Binding a charged and aromatic surface of TnpV with a nanobody

Burying a charged side chain costs it the water around it, and a binder has to repay that cost with hydrogen bonds or an opposite charge. Nonpolar side chains ask instead for a close fit. The site considered here, on the bacterial protein TnpV, posed both problems, because its helices and neighbouring strands mixed acidic and basic groups with aliphatic and aromatic ones.

Target sequence: MAQNLTYTQCGDYFIPDIRLAHTEAQILGKYGRMRRIFLEQNKPILFNDMILNETLFLHLWEVQQTCVKRMELLMEELLANNPAPDKATQQLVWVAHMNSLKAQAEESVLRELVYEEDIV

Starting nanobody (VHH) sequence: QVQLAESGGGLVQPGGSLRLSCSASGGIFSNFLMGWYRQAPGKQRELVASIAFYTRRLTNYADSVKGRFTISRDNVEKRVYLEMNNLKPEDTAVYYCNAYLDGVDYWGQGTQVTVSS

Folding the sequences together gives this model.
Amino acid sequence: MAQNLTYTQCGDYFIPDIRLAHTEAQILGKYGRMRRIFLEQNKPILFNDMILNETLFLHLWEVQQTCVKRMELLMEELLANNPAPDKATQQLVWVAHMNSLKAQAEESVLRELVYEEDIV
Amino acid sequence: QVQLAESGGGLVQPGGSLRLSCSASGGIFSNFLMGWYRQAPGKQRELVASIAFYTRRLTNYADSVKGRFTISRDNVEKRVYLEMNNLKPEDTAVYYCNAYLDGVDYWGQGTQVTVSS
Repeated sequence: MAQNLTYTQCGDYFIPDIRLAHTEAQILGKYGRMRRIFLEQNKPILFNDMILNETLFLHLWEVQQTCVKRMELLMEELLANNPAPDKATQQLVWVAHMNSLKAQAEESVLRELVYEEDIV
Repeated sequence: QVQLAESGGGLVQPGGSLRLSCSASGGIFSNFLMGWYRQAPGKQRELVASIAFYTRRLTNYADSVKGRFTISRDNVEKRVYLEMNNLKPEDTAVYYCNAYLDGVDYWGQGTQVTVSS
């Protein structure tokens, strides 16, 4: 994946440059966008505080990065315990197997990181 | 370019404790999801733990180390620690410090941890 992000210093922090609206949505990724919606709908006071303090994007971006890494960890563990069939000879079975493991891992990631109220 | 240097590996008896340290230089430390991976002989490298810069409690542990290992980071000194307690022979591996930013991993050279009686 090409990495075309520029970074802006914010005190002791650097964050991706999010001044373009389309770029912000693409930078955040799936889990970051889901976390934003969750906070906006379920924690509106905290959400607005994070906007005013200019920390919302940093939080959402970190959730996205952690979810991606958590998915990688979980998928490696699940595949080690549930080996996939040969992709070249059983492609449809391979796809079904991988999708099943991905759905299982993603349920855990969403529950524990995206929809978790204590992570701030 | 980010450079990572691990220290604190060594030989320890089962049930023992060890603390790994990683110093980071270059790059922007605050942008990185920091972590520890390990690779035992004949096995693939696996994530042990990761920790975010800003968001508190945003940590991630492998199931095999939960309750025994604790990751922490000192953002002022740009260091990451892995406190390993109740060590077991299966924890024997080369441990690598990792910095992750938007699909790109940066690695240290690794430090050997051996748990043997």

All structures and outcomes below were computed, and none was checked by experiment. Residues are numbered sequentially along each chain, with no antibody numbering scheme, and every change is in the binder. Each mutant was made from, and compared with, the best design up to that point, called the reference.

In the starting model, the binder's CDR1 lay against target Y7, Y13 and F14, and its CDR2 gathered around target E62. CDR3 reached target W61, Q65 and K69, while the framework touched target R70 and L73.

1. With S30Q in CDR1 and Y54D in CDR2, the mutant was expected to be a much weaker binder. Binder S30 had hydrogen-bonded to the backbone of target D12 and touched Y13. Binder Y54 had packed on target T55 and L58, with its backbone bonded to E62. The mutant had no reliable placement, so its contacts were unknown, but an aspartate beside the E62 carboxylate plausibly brought repulsion.

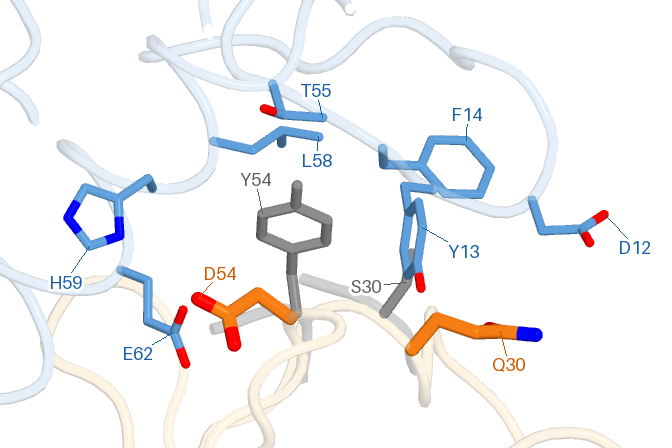
Y54D and S30Q near target D12, Y13, L58 and E62, with old side chains in gray, new ones in orange and target residues in blue. Only one of the repeated predictions is pictured each time, with dashes for its possible hydrogen bonds; a bond that most other predictions lack is treated as absent in the text.

2. The CDR2 pair T55V and R56H was also expected to bind far more weakly. Binder T55 had hydrogen-bonded to target H59 and E62, whereas R56 only grazed target I119 and V120. Valine keeps the shape of threonine but lacks its hydroxyl, which may have mattered among these polar partners. No dependable complex emerged to check that idea.

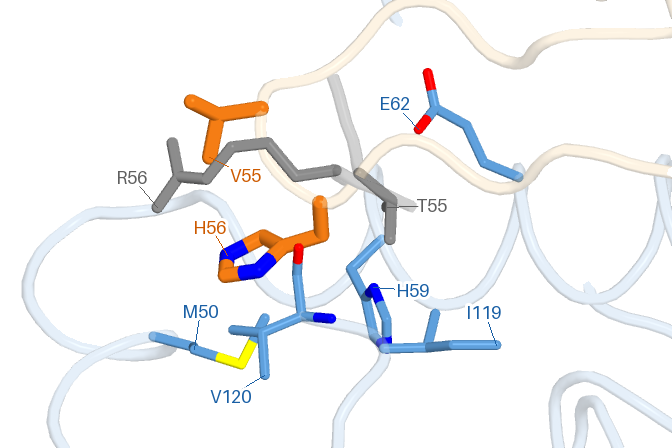
T55V and R56H, overlaid on the earlier pose, near target H59, E62, I119 and V120.

3. S30T with A52L gave a much weaker predicted binder. Threonine preserved the hydroxyl that binder S30 had offered to target D12, but leucine added bulk where A52, in CDR2, had sat directly against target E62. Crowding was one possible cause, although the binding mode was too uncertain to show it.

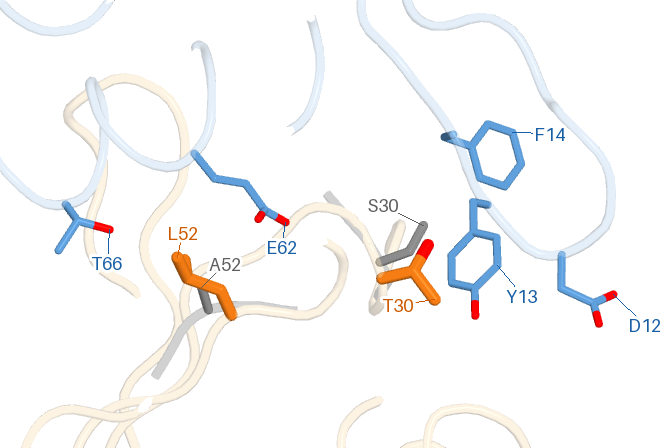
S30T and A52L near target D12, Y13 and E62.

4. For L33E in CDR1 with R57W in CDR2, expected binding fell sharply. Binder L33 had packed on target K69, and R57 had lightly touched target D118 and I119. Glutamate might seem a natural partner for lysine, but much of a lysine side chain is hydrocarbon, which leucine can cover. Tryptophan also removed a positive charge near the target's acidic tail. The mutant's position was unresolved, and either change could have been responsible.

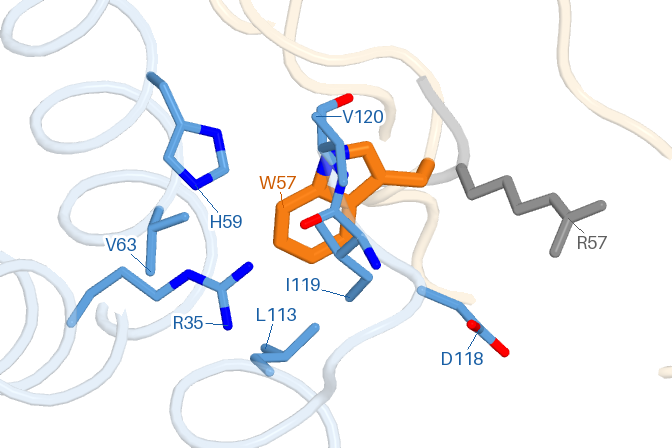
R57W, overlaid on the earlier pose, near target D118, I119 and V120.

5. A52S, Y54D and T55D together were expected to make a far weaker binder. All three original CDR2 residues had contacted target E62, through packing or hydrogen bonds. The mutant put two carboxylates into the loop surrounding that glutamate, so repulsion was a reasonable inference, though no trustworthy arrangement of the chains was found.

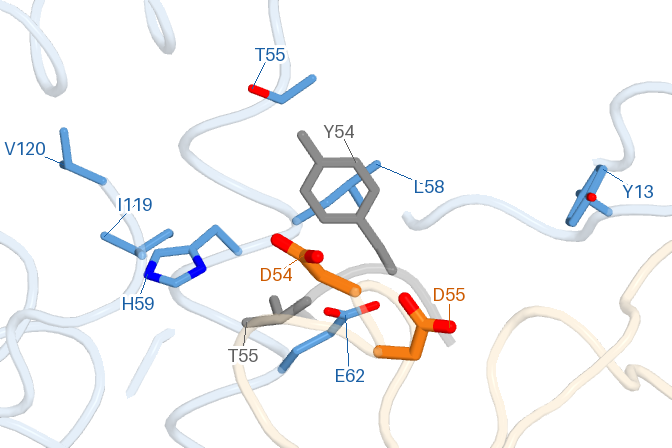
Y54D and T55D near target L58, H59 and E62.

6. The combination I28V, L33F and L101H was likewise expected to bind much more weakly. It altered three nonpolar contacts: I28 in CDR1 on target F14, L33 on target K69, and L101 in CDR3 on target W61. One side chain became shorter, one bulkier and one more polar. With no credible docking, their effects could not be separated.

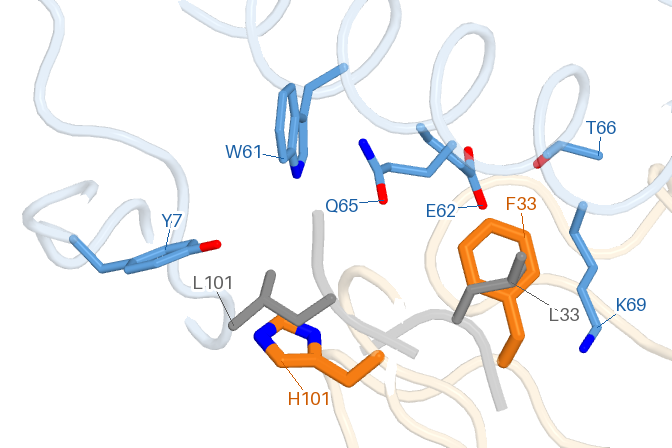
L33F and L101H near target W61, Q65 and K69.

7. With F32Y, T55S and D102N, the mutant was expected to be a stronger binder. Position 32, in CDR1, had no steady target contact before or after. Binder S55 kept the backbone bond to target E62 but gave up the other contacts of threonine, while neighbouring Y54 gained packing on target H59 and E62. In CDR3, N102 kept the backbone bond to target Q65 and added a hydrogen bond to the backbone of target Q3, something an amide can donate and a carboxylate cannot. That may have helped offset the loosening of binder L101 from target W61, but no change was tested alone. All three were carried into the new reference.

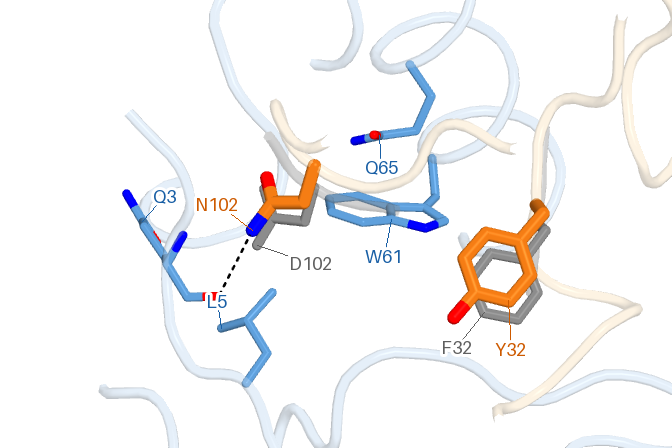
D102N and F32Y near target Q3, W61 and Q65.

8. A52Q, Y100H and L101E produced a much weaker expected binder. Binder A52 had rested on target E62, and Y100, in CDR3, on target K69. Binder L101 now only brushed target Y7, W61 and Q65. The mutant could not be placed with confidence; a larger residue at 52, a smaller ring at 100 and a charge near aromatic groups were all possible liabilities.

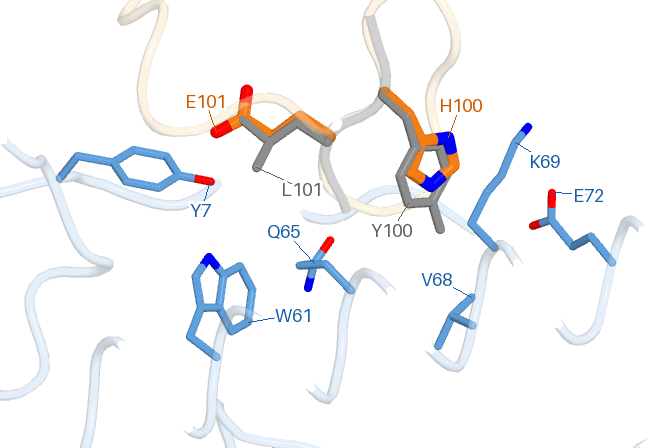
Y100H and L101E, overlaid on the earlier pose, near target Y7, W61, Q65 and K69.

9. Pairing L33E with G103P lowered predicted binding greatly. Binder L33 again lost the nonpolar side chain that had lain on target K69, and no convincing complex formed. Binder G103 had scarcely reached target A2, but proline restricts the backbone and could have reshaped CDR3, so the glutamate could not take sole blame.

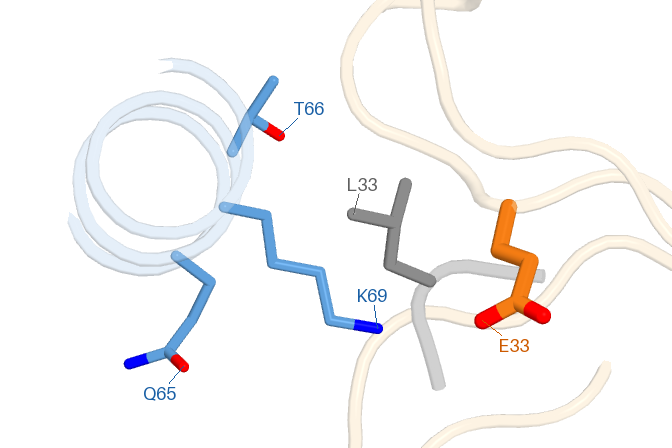
L33E near target Q65, T66 and K69.

10. The S30N and R57A mutant was expected to bind about as well as the reference. Binder N30 kept the packing on target Y13 and restored a bond to the D12 backbone that S30 had by then lost. Alanine gave up the salt bridges from binder R57 to target E116 and D118, while binder S55 gained a bond to target H59. Either the gains balanced the losses or those salt bridges were worth little, as is common for exposed ones. The reference was retained.

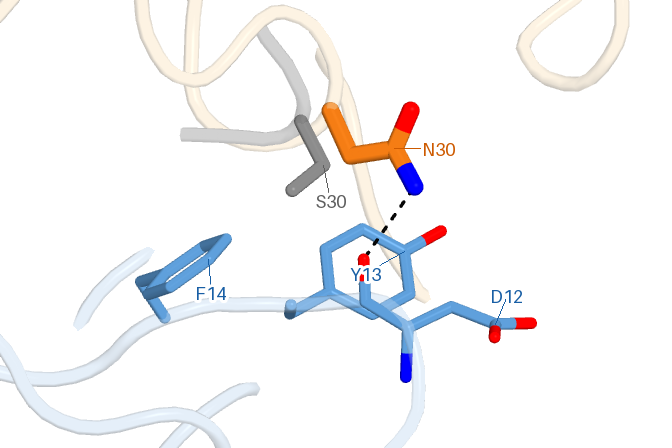
S30N near target D12, Y13 and F14.

11. A far weaker binder was expected from F53E, Y54N and D105Y. The two CDR2 rings had together covered target Y13, L58, H59, W61 and E62, and D105 in CDR3 had formed a salt bridge with target K69. The mutant removed both rings and the bridge, and set an acid near E62. Any of these might explain why it found no settled binding mode.

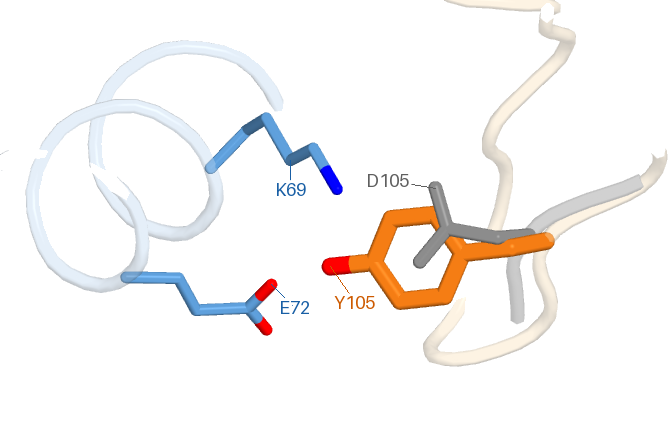
D105Y, overlaid on the earlier pose, near target K69 and E72.

12. N31L with Y54T was expected to yield a stronger binder. In CDR1, N31 had packed on target F14 and bonded to its backbone. L31 instead packed on target Y7 and W61, and its own backbone bonded to W61 and Q65. Binder T54 surrendered the broad packing of tyrosine but kept the backbone bond to target E62 and added a side-chain bond to it. Elsewhere, framework Y37 gained a hydrogen bond to target E72, while binder F53 stopped packing on target W61 and E62. A leucine among aromatic rings and a hydroxyl beside a carboxylate both made chemical sense, though their shares were unknown. This mutant became the reference.

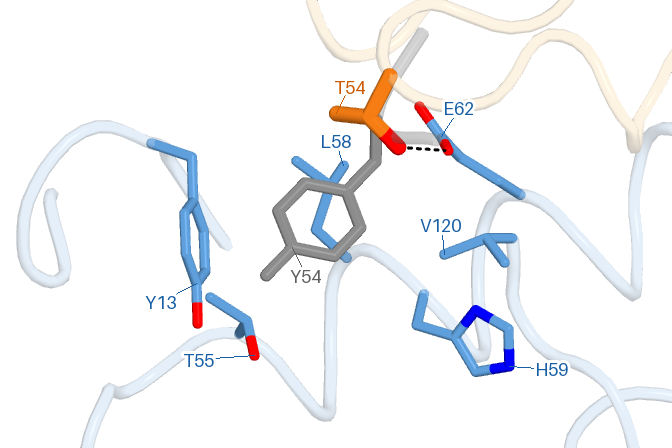
Y54T near target Y13, L58, H59 and E62.

13. With S30N, T54I and L58G, expected binding was much weaker. Binder N30 bonded to the backbone of target D12, as in mutant 10. Binder I54 packed on target Y13 and L58 but had no hydroxyl for E62. Glycine removed the CDR2 leucine that had covered target E62, V63 and T66, and the bonds from binder L31 to target Q65 and from binder Y37 to target E72 disappeared too. Since S30N had been tolerated earlier, the CDR2 changes were the likelier causes.

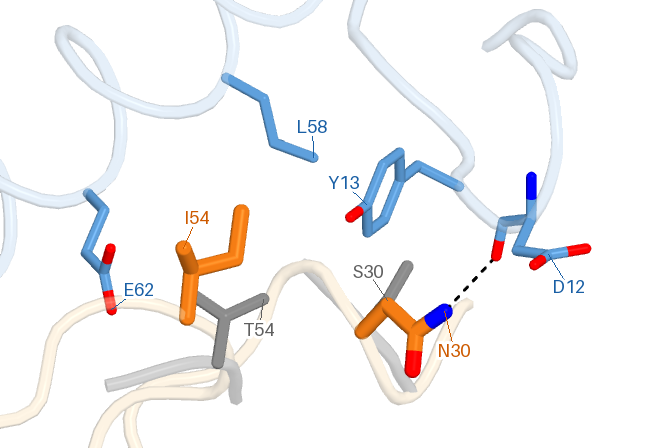
T54I and S30N near target D12, Y13, L58 and E62.

14. The double glycine mutant, F53G and Y100G, was expected to be a far weaker binder. Position 53 kept its backbone bond to target E62, but position 100 lost its packing on target Q65, V68 and K69. The nanobody shifted, and binder I28 and L31 came off target Y7. Losing the tyrosine's broad contact and adding backbone flexibility may both have contributed.

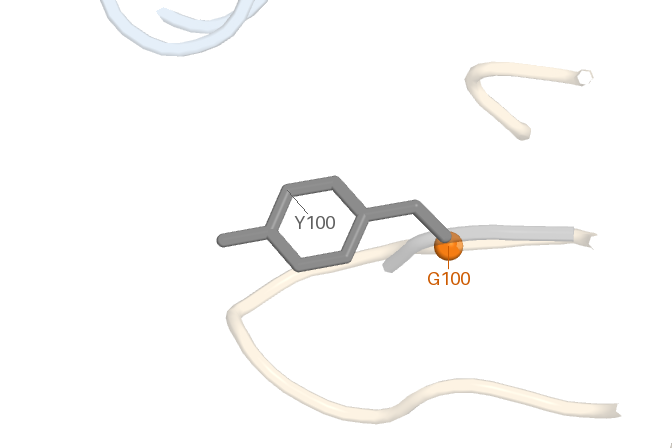
Y100G, with the old binder overlaid on the new pose and no target residue near enough to be drawn.

15. L58Y and T59L, both in CDR2, made for a much weaker predicted binder. Binder Y58 kept target V63 and T66 and reached H59 and L113, but left E62. Binder L59 lost the backbone bond that threonine had made to target R70. The L31 bond to target Q65 and the Y37 contacts with target E72 were also lost, suggesting that extra contact at one spot had disturbed the fit elsewhere.

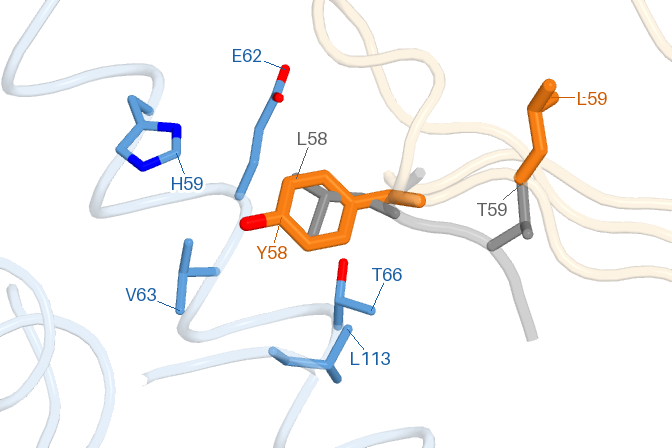
L58Y and T59L near target H59, V63, T66 and L113.

16. F53K combined with N98Y was expected to bind far more weakly. Binder F53 had been holding target E62 through its backbone, and N98, in CDR3, had only skimmed target K69. A lysine near E62 might have seemed attractive, yet no reliable complex resulted. The old contacts did not explain the loss.

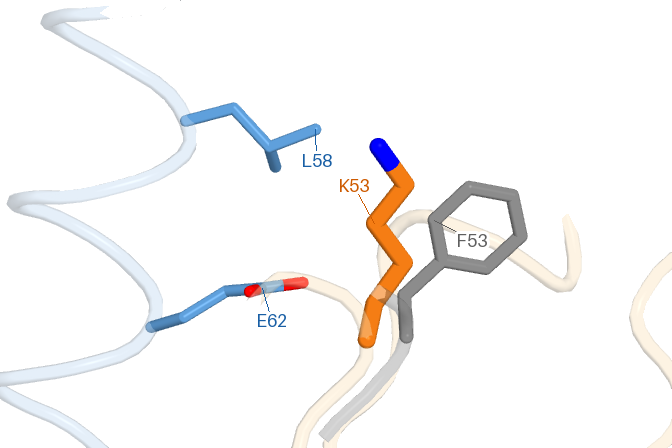
F53K, overlaid on the earlier pose, near target L58 and E62.

17. S30L, Y32E and L101F left expected binding essentially unchanged. Binder L30 packed on target Y13, which serine had just brushed, and position 32 stayed at the fringe of target Q65. Binder F101 packed on target W61 as leucine had, while I28 and L31 lost their packing on target Y7. These positions apparently had some latitude, but the changes were not kept.

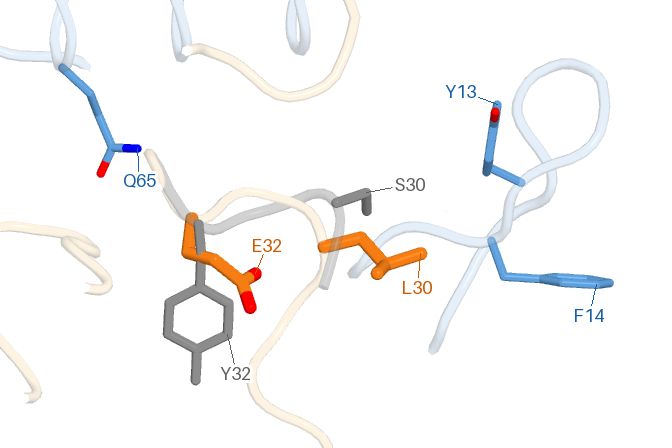
S30L and Y32E, with the old binder overlaid on the new pose, near target Y13, F14 and Q65.

18. The mutant carrying L33F, S55N and R57F was expected to be a much weaker binder. Binder L33 had fitted against target Q65, T66 and K69, S55 had lain at the edge of target E62, and R57 had packed on target E116, D118 and V120. The new contacts could not be determined. Phenylalanine may have been too bulky at 33, as suspected for mutant 6, but the other changes remained possible causes.

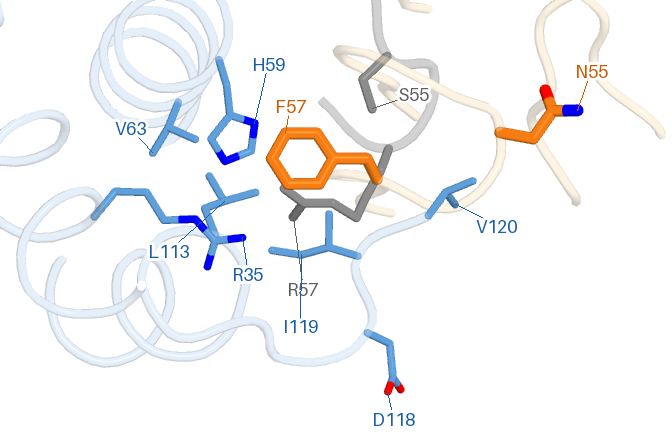
R57F and S55N near target H59, D118, I119 and V120.

19. For S30T, L58F and T59Q, the expectation was far weaker binding. Binder T30 made only slight contact with target F14. Binder F58 kept the leucine's partners and added target H59 and L113, while Q59 lost the backbone bond to target R70. As in mutant 15, the bonds from binder L31 to target Q65 and from binder Y37 to target E72 vanished. A ring at 58 may have unseated the nanobody, but position 59 changed both times.

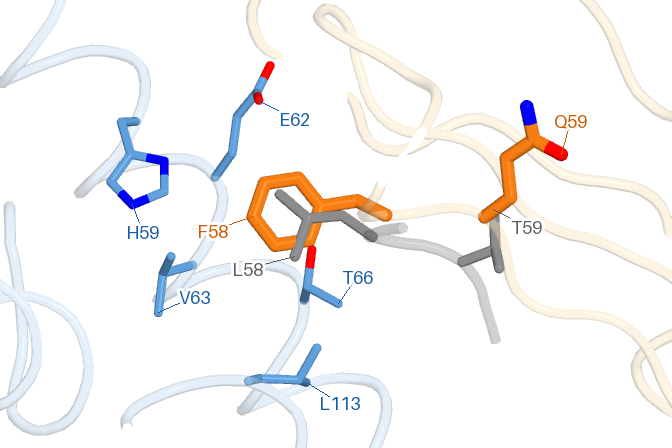
L58F and T59Q near target H59, E62, V63, T66 and L113.

The best design overall was mutant 12, which carried N31L, F32Y, Y54T, T55S and D102N. It was expected to be a much stronger binder than the starting nanobody, and its interface was modelled with confidence.

Final sequence: QVQLAESGGGLVQPGGSLRLSCSASGGIFSLYLMGWYRQAPGKQRELVASIAFTSRRLTNYADSVKGRFTISRDNVEKRVYLEMNNLKPEDTAVYYCNAYLNGVDYWGQGTQVTVSS

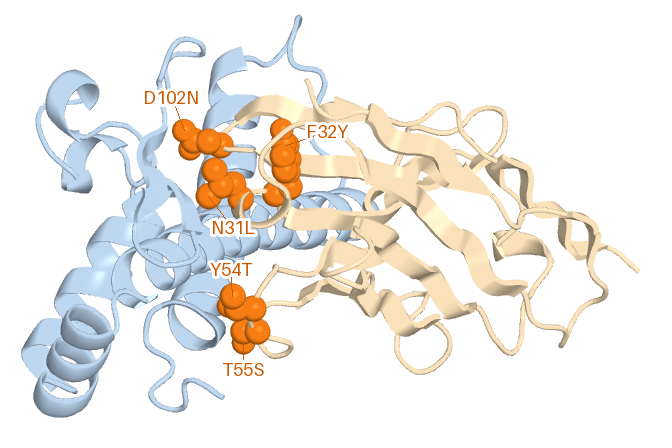
The final complex, with the target in pale blue, the binder in pale orange and the side chains that differ from the start as orange spheres.

What the predictions favored was, first, a compact, neutral CDR2 around target E62, with alanine at 52, backbone bonds from F53 and T54, and a small hydroxyl side chain at 54. Around this they favored well-fitted nonpolar residues: binder I28 and L31 against the target's Y7, F14 and W61 patch, L33 and Y100 along target Q65 to K69, L58 on target V63 and T66, and leucine or phenylalanine at 101 on target W61. Polar links completed the interface, from binder N102 to target Q65, D105 to target K69, Y37 to target K69 and E72, and T59 and N60 to target R70. Binder positions 30 and 32 allowed some variety, and 57 accepted alanine.

The predictions disfavored mutants with acids near target E62, glutamate or phenylalanine at 33, glycine or a ring at 58, or replacements for A52, F53, T59 or Y100. Because every mutant combined changes, these preferences remained inferences. More contact at a single position was no guarantee of stronger predicted binding, and the favored side chains were those that fitted while leaving the surrounding hydrogen bonds in place.